Target, an antibiotic biosynthesis monooxygenase from an Alphaproteobacteria bacterium: MGGEPMLIVTGEIEIDPAAAEALRAAALPMMEATAREPGCRFYRFYQDVGRPGVFRVYEEWESQADLDAHMTTPHMAEWRRALGEIGVRRRQVRILSGATVREL

Starting binder, a 118-residue nanobody (VHH): EVQLQESGGGLVQAGGSLRLSCAASGSISRINLSGWYRQAPGKQREVVAVILNSGVAGYVDSVKGRFTISRDNAKNTVYLQMNSLKPEDTAVYYCNVADVYDGYRGEWGKGTLVTVSS

Predicted structure:
């Protein structure tokens, strides 16, 4: 029975709503660069419709090795720098594994 | 809080080598990423290399094949071996650390100056 199970990474980042444009500006190039990484199936940020300072990332990775490589990229380092400048109030990001996929 | 101490900088001729060290102390139990960064005069601080506690490492393209990041887990020390140095590598080098999932990072220090002469 073949390779590593797919991983889902998802979670919330909460900032001062006044900094939302700064977060958007940092997130756009990060999403673009991450989409080109080996093993990245999906990578997007979404703003909560009812909480303008809350953003959710949703990511799908082919393997843990691909996710580990992602954590060491220059665009992730730039993302961490940008978040430090913006100021993150709360962050909770989780890895989910063992899921099966079926269409509705 | 994480305290970071960089060392190993100096003046070296192009083609030479230097080894930088960064000792981390304090609240280090949640650290799983270490990195080296650099800032040349008039430029923004940029990533050079990062390493996970597992040993997985990443590099900016301009240093691939010349620089090696490594970590001594027993000493909580991260190293940057810099070979085949070029004048464009001249910068103040800084280290920092993080928990990749919580985004924790230590305080930026004064760094260690590397000057590469032609």
């Amino acid at each position: 029975m073949g390779g590593e199970p797919m991983l889902i990474v998802t979670g919330e980042i909460e900032i001062d709503p006044a900094a939302a444009e700064a977060l958007r500006a940092a997130a756009l190039p990060m999403m673009e660069a991450t989409a080109r990484e080996p093993g990245c199936r999906f990578y997007r940020f979404y703003q909560d419709v009812g909480r303008p300072g809350v953003f959710r990332v949703y990511e799908e990775w082919e393997s843990q090795a691909d996710l580990d490589a992602h954590m060491t990229t220059p665009h992730m380092a730039e993302w961490r720098r940008a978040l430090g400048e913006i100021g993150v109030r709360r962050r909770q990001v989780r890895i989910l594994s063992g899921a099966t996929v079926r269409e509705l | 809080e994480v305290q970071l101490q960089e060392s190993g900088g100096g003046l070296v001729q192009a083609g030479g080598s230097l080894r930088l060290s960064c000792a981390a102390s304090g609240s280090i139990s949640r650290i799983n990423l270490s990195g080296w960064y650099r800032q040349a005069p008039g430029k923004q601080r940029e990533v050079v290399a990062v390493i996970l506690n597992s040993g997985v490492a990443g590099y900016v393209d301009s240093v691939k094949g010349r620089f090696t990041i490594s970590r001594d887990n027993a000493k909580n020390t991260v190293y940057l071996q810099m070979n085949s140095l070029k004048p464009e590598d001249t910068a103040v080098y800084y280290c920092n650390v993080a928990d990749v999932y919580d985004g924790y990072r230590g305080e930026w220090g004064k760094g260690t100056l590397v000057t590469v002469s032609s």

The site comprises the target's helical residues D68, A69, M71, T72, P74, A77, E78, R80 and R81, and its strand residues R91, Q92, V93 and I95. Numbering is sequential along each chain, not by an antibody scheme. All structures and effects on binding come from computational prediction, and none is measured.

Initially, the binder's framework residue V47 rests against target P74 and A77. In CDR2, V50 meets target T72, V56 meets D68, and L52 meets both. In CDR3, V100 and Y101 contact target M71, and D102 forms a backbone hydrogen bond to target R91. Each variant is built on the running best and compared with it.

## Variant 1: Y101F

Y101F in CDR3 leaves predicted affinity essentially unchanged. The tyrosine contacts target M71. Phenylalanine, lacking the hydroxyl, also reaches target V9, V93 and I95 and makes a backbone hydrogen bond to R91. These nonpolar neighbours suit the ring, yet the added contacts bring no net gain. The starting design remains the running best.

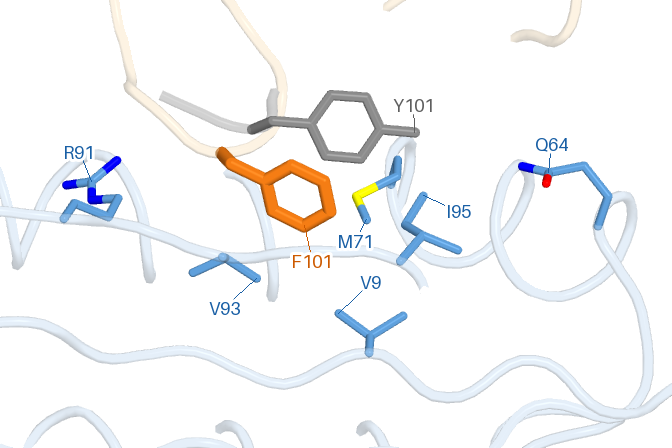
Y101F near target M71, R91, V93 and I95, with the old side chain gray, the new one orange and target residues blue. Each close-up shows one of several predicted models, with close polar atoms joined by dashes; the description keeps to bonds found in a majority of the models.

## Variant 2: R105A

With R105A in CDR3, predicted affinity is higher. Neither residue contacts the target consistently, although the binder's Y37 now meets target A77. Removing a long, charged side chain may change how the loop settles, but the contacts do not establish a cause. R105A is carried forward.

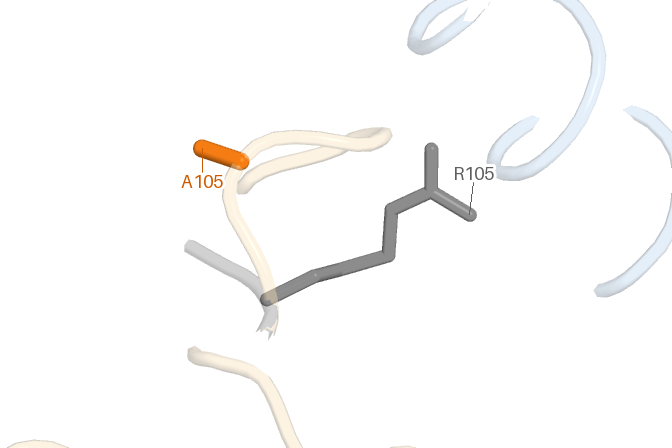
R105A, with the old binder laid onto the new pose and no target residue close enough to draw.

## Variant 3: G58P

G58P in CDR2 gives much lower predicted affinity. The glycine only grazes target T72, and the proline variant cannot be placed reliably on the target. Proline adds bulk and restricts the backbone, either of which could disturb a close approach to the helix. Glycine stays.

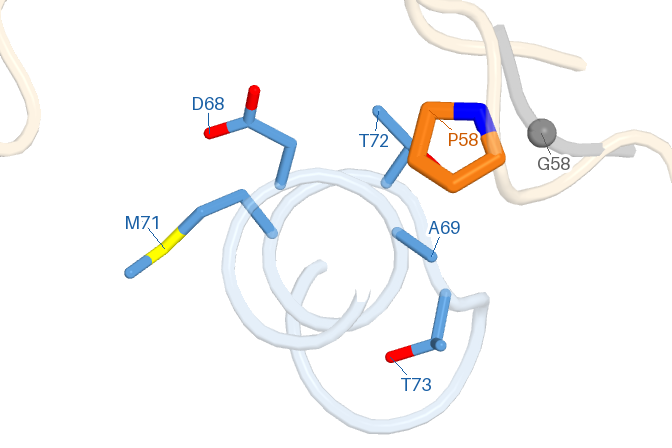
G58P, laid onto the earlier design's pose, near target D68, T72 and T73.

## Variant 4: V50S

Predicted affinity is higher for V50S in CDR2. Serine lies against target T72 as valine did, while the binder's Y101 loses a contact with target V9. A small polar side chain may fit better beside the threonine, though no new contact accounts for the gain. V50S joins the running best.

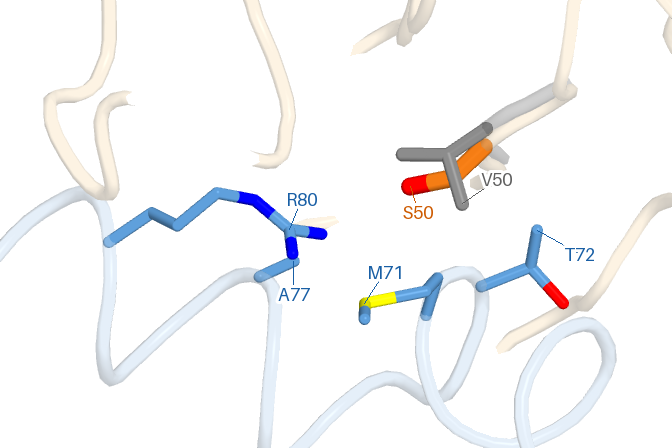
V50S beside target M71, T72, A77 and R80.

## Variant 5: L33D

L33D in CDR1 makes predicted affinity much lower. Leucine rests against target R80, whereas the aspartate variant has no dependable bound model. Although aspartate could in principle pair with arginine, this position appears to need nonpolar bulk more than opposite charge. The substitution is dropped.

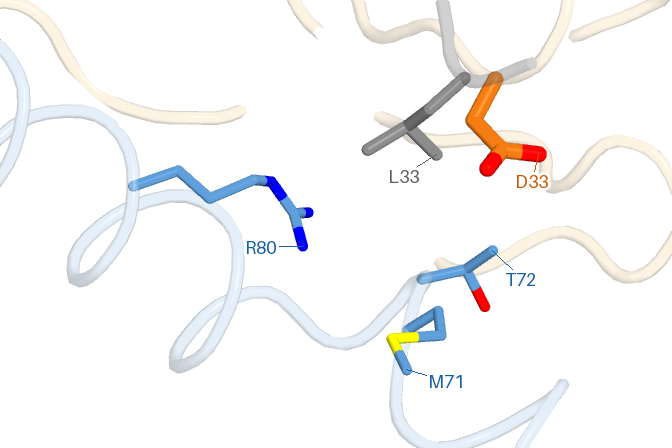
L33D, laid onto the earlier design's pose, near target M71, T72 and R80.

## Variant 6: V100S

For V100S in CDR3, predicted affinity is about the same. Valine contacts target M71 and forms a backbone hydrogen bond to R91, and serine keeps only the M71 contact. Neither that bond nor valine's branching seems critical. The running best retains valine.

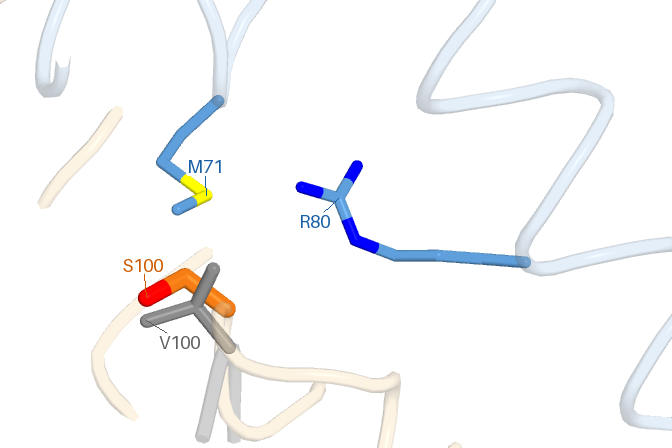
V100S with target M71 and R80.

## Variant 7: L33W and G58N

Combining L33W in CDR1 with G58N in CDR2 yields much lower predicted affinity. Tryptophan meets target A77 in place of leucine's contact with R80. Asparagine goes beyond glycine's faint touch on target T72, hydrogen bonding to its backbone and contacting both T72 and P74.

Elsewhere, the binder's S50 trades packing against target T72 for a hydrogen bond to its backbone, and V100 gains target R80. However, binder L52 loses target M71 and V56 loses D68. The new bonds may come at the cost of CDR2's fit, but the two substitutions cannot be separated here. Neither is kept.

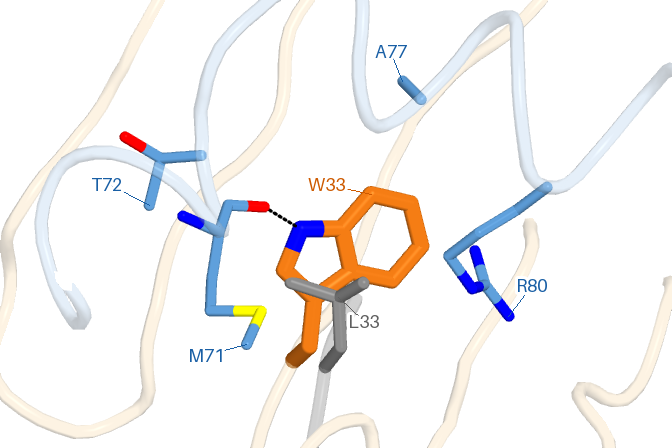
L33W among target M71, T72, A77 and R80.

## Variant 8: L33W and Y101L

Combining L33W in CDR1 with Y101L in CDR3 yields higher predicted affinity. Tryptophan preserves leucine's contact with target R80, adds A77, and hydrogen bonds to the backbone of M71. Where tyrosine only brushed target R91 and I95, L101 sits against the nonpolar V93 and I95 and forms a main-chain hydrogen bond with V93.

The binder's Y37 also gains target R81, V47 gains E78, and S50 exchanges packing against T72 for a hydrogen bond to its backbone. The pair appears to engage both helix and strand, although each substitution's share is unresolved. Its contrast with variant 7 casts suspicion on G58N there. Both substitutions are carried forward.

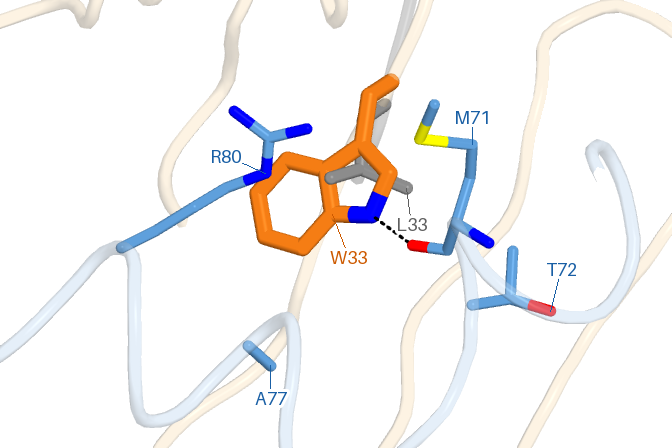
L33W with target M71, T72, A77 and R80.

## Variant 9: L52F

Predicted affinity is much lower with L52F in CDR2. Leucine spans target D68, M71 and T72, while phenylalanine misses T72. A flat, rigid ring probably follows this helical surface less well than a branched aliphatic chain. Leucine is retained.

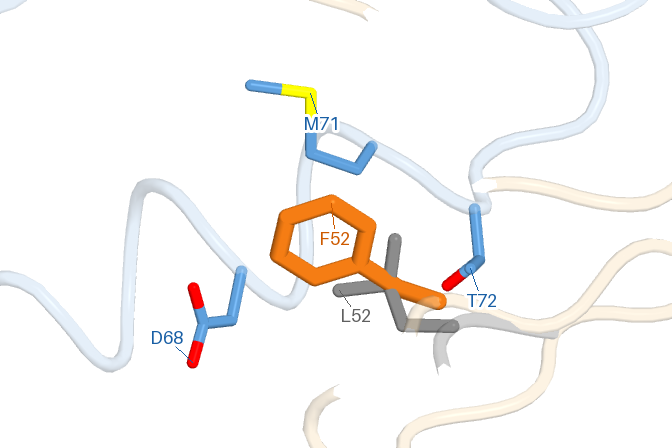
L52F against target D68, M71 and T72.

## Variant 10: L52W

L52W results in lower predicted affinity. Like phenylalanine, tryptophan keeps target D68 and M71 and gives up leucine's contact with T72. It also hydrogen bonds to D68, which may explain the milder penalty. The running best is unchanged.

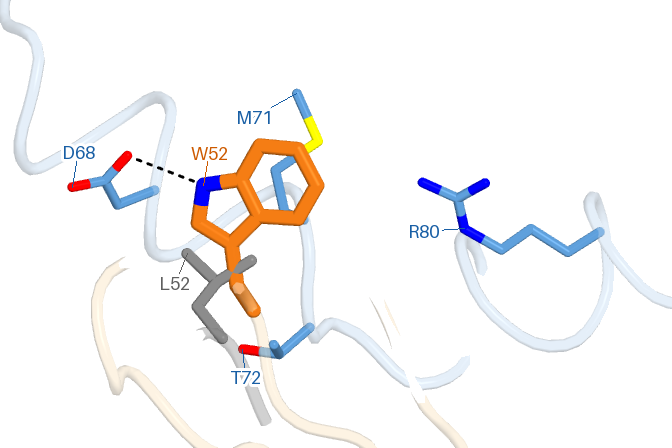
L52W near target D68, M71, T72 and R80.

## Variant 11: G58H

With G58H, predicted affinity is much lower. Glycine's slight contact with target T72 gives way to a complex that cannot be modelled with confidence. Histidine does not constrain the backbone as proline does, so lack of room, or a need for glycine's flexibility, could explain both results. Glycine remains.

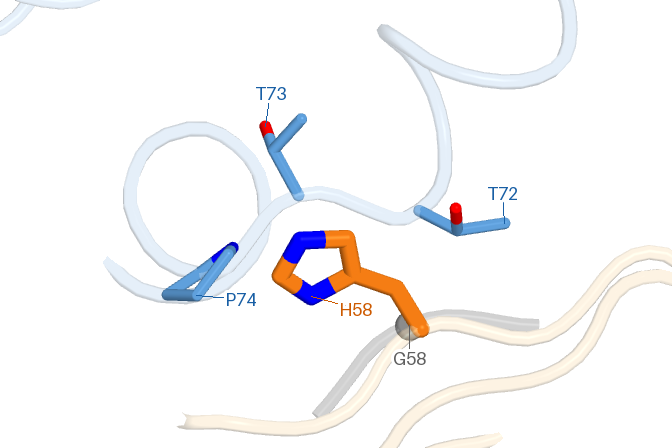
G58H near target T72, T73 and P74.

## Variant 12: S50V and A98V

S50V in CDR2 together with A98V in CDR3 gives much lower predicted affinity. Before the change, S50 hydrogen bonds to the backbone of target T72 and A98 lightly touches target R80. Afterwards, no reliable binding arrangement emerges. Valine lacks serine's hydroxyl and may crowd position 98, but either substitution could be responsible. Both are discarded.

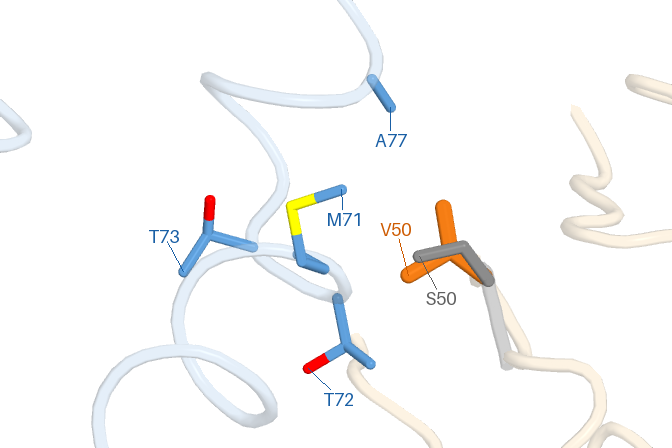
S50V near target M71, T72, T73 and A77.

## Variant 13: V56T and G58N

For the CDR2 pair V56T and G58N, predicted affinity is much lower. V56 had rested against target D68 and G58 had skimmed T72, but the variant's placement is uncertain. The result fits the other replacements of G58, although a cost from the more polar threonine cannot be excluded. The pair is not adopted.

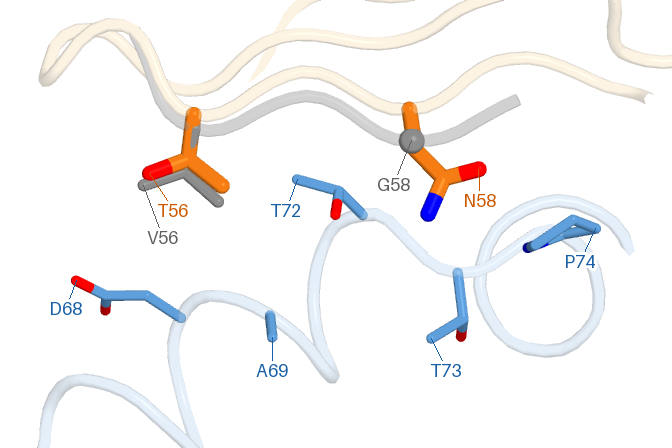
V56T and G58N near target D68, A69, T72, T73 and P74.

## Variant 14: W33Y

W33Y in CDR1 leads to much lower predicted affinity. Tyrosine keeps target R80 but loses A77 and the hydrogen bond to the M71 backbone. The binder's framework loosens too, as Y37, V47 and V60 lose target R81, E78 and P74, respectively. The phenol apparently cannot reproduce the indole's shape and donor position. Tryptophan stays.

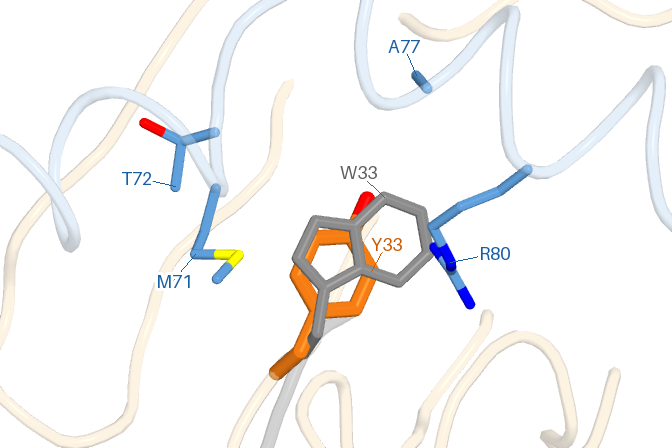
W33Y beside target M71, T72, A77 and R80.

## Variant 15: V56I

V56I in CDR2 makes no appreciable difference to predicted affinity. Both side chains lie against target D68, and the extra carbon finds no new partner. Either branched residue seems adequate, and the running best keeps valine.

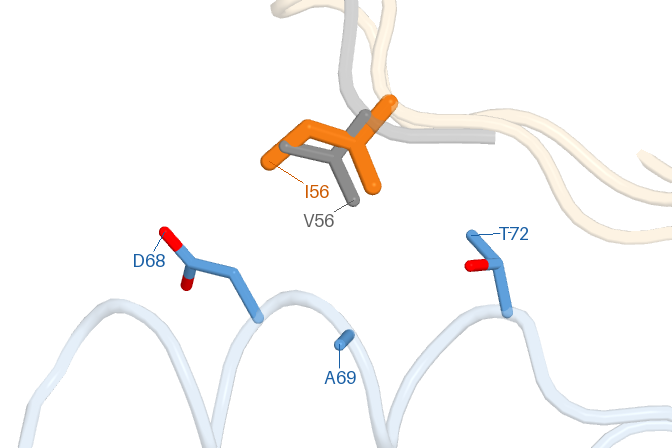
V56I with target D68, A69 and T72.

## Variant 16: W33F

Predicted affinity is much lower for W33F. Of tryptophan's contacts with target M71, A77 and R80, only R80 survives, and the same framework contacts disappear as with tyrosine. Aromatic character alone is thus insufficient, suggesting that the indole's size and NH donor help seat the binder. The substitution is dropped.

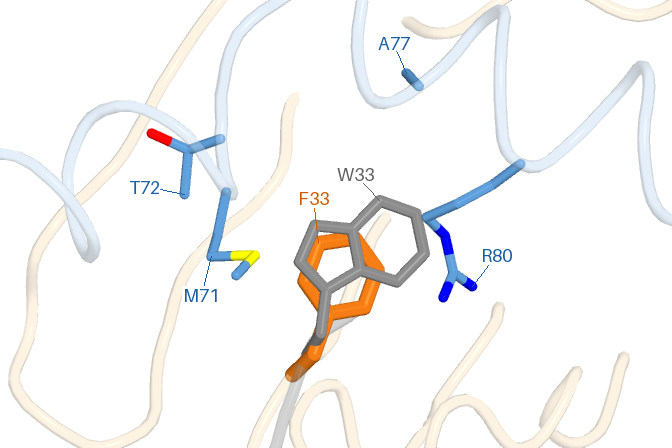
W33F beside target M71, T72, A77 and R80.

## Variant 17: L52N

L52N produces much lower predicted affinity. Asparagine holds target T72 but loses leucine's contacts with D68 and M71, and the binder's V56 also leaves D68. A polar amide is probably a poor partner for methionine, and none of the replacements tried at position 52 spans all three target residues. Leucine is retained.

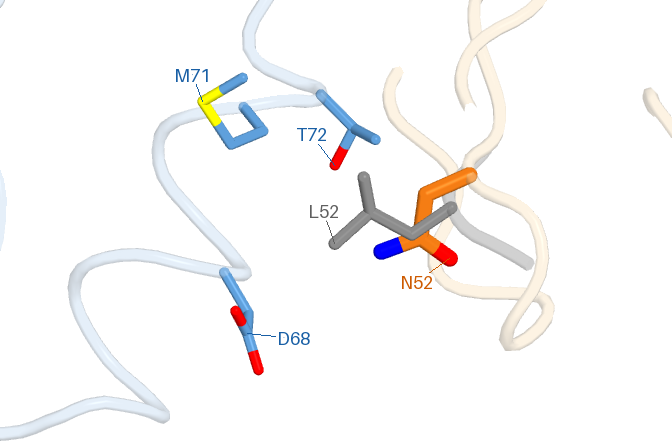
L52N near target D68, M71 and T72.

## Overall best and what the target favors

The overall best is variant 8, which carries L33W, V50S, Y101L and R105A. Its interface is confidently modelled, and its predicted affinity is much higher than that of the starting design.

Final sequence: EVQLQESGGGLVQAGGSLRLSCAASGSISRINWSGWYRQAPGKQREVVASILNSGVAGYVDSVKGRFTISRDNAKNTVYLQMNSLKPEDTAVYYCNVADVLDGYAGEWGKGTLVTVSS

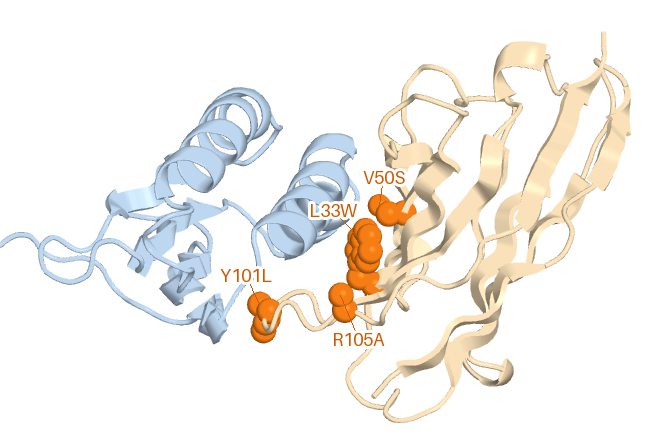
The final complex, with the target pale blue, the binder pale orange and side chains that differ from the start as orange spheres.

The predictions favor a binder that fits closely along the target's helical surface from D68 to R81. Binder position 33 prefers tryptophan, which covers target A77 and R80 and hydrogen bonds to the M71 backbone. Position 50 suits a small hydroxyl-bearing residue near the backbone of target T72, and position 52 suits leucine, bridging target D68, M71 and T72. The binder's framework extends this surface, with V47 and V60 on target P74 and Y37 contacting R81 and hydrogen bonding to the A77 backbone.

On the target's strand, V93 and I95 accommodate leucine at binder position 101, although its benefit is seen only together with L33W. Alanine is favored over arginine at binder position 105, despite making no steady contact. There is latitude at position 56 (valine or isoleucine) and position 100 (valine or serine).

The predictions argue against replacing the binder's G58, placing aspartate or a smaller aromatic ring at position 33, and putting an aromatic ring or asparagine at position 52. Added hydrogen bonds do not appear to compensate for a poorer fit to the helix.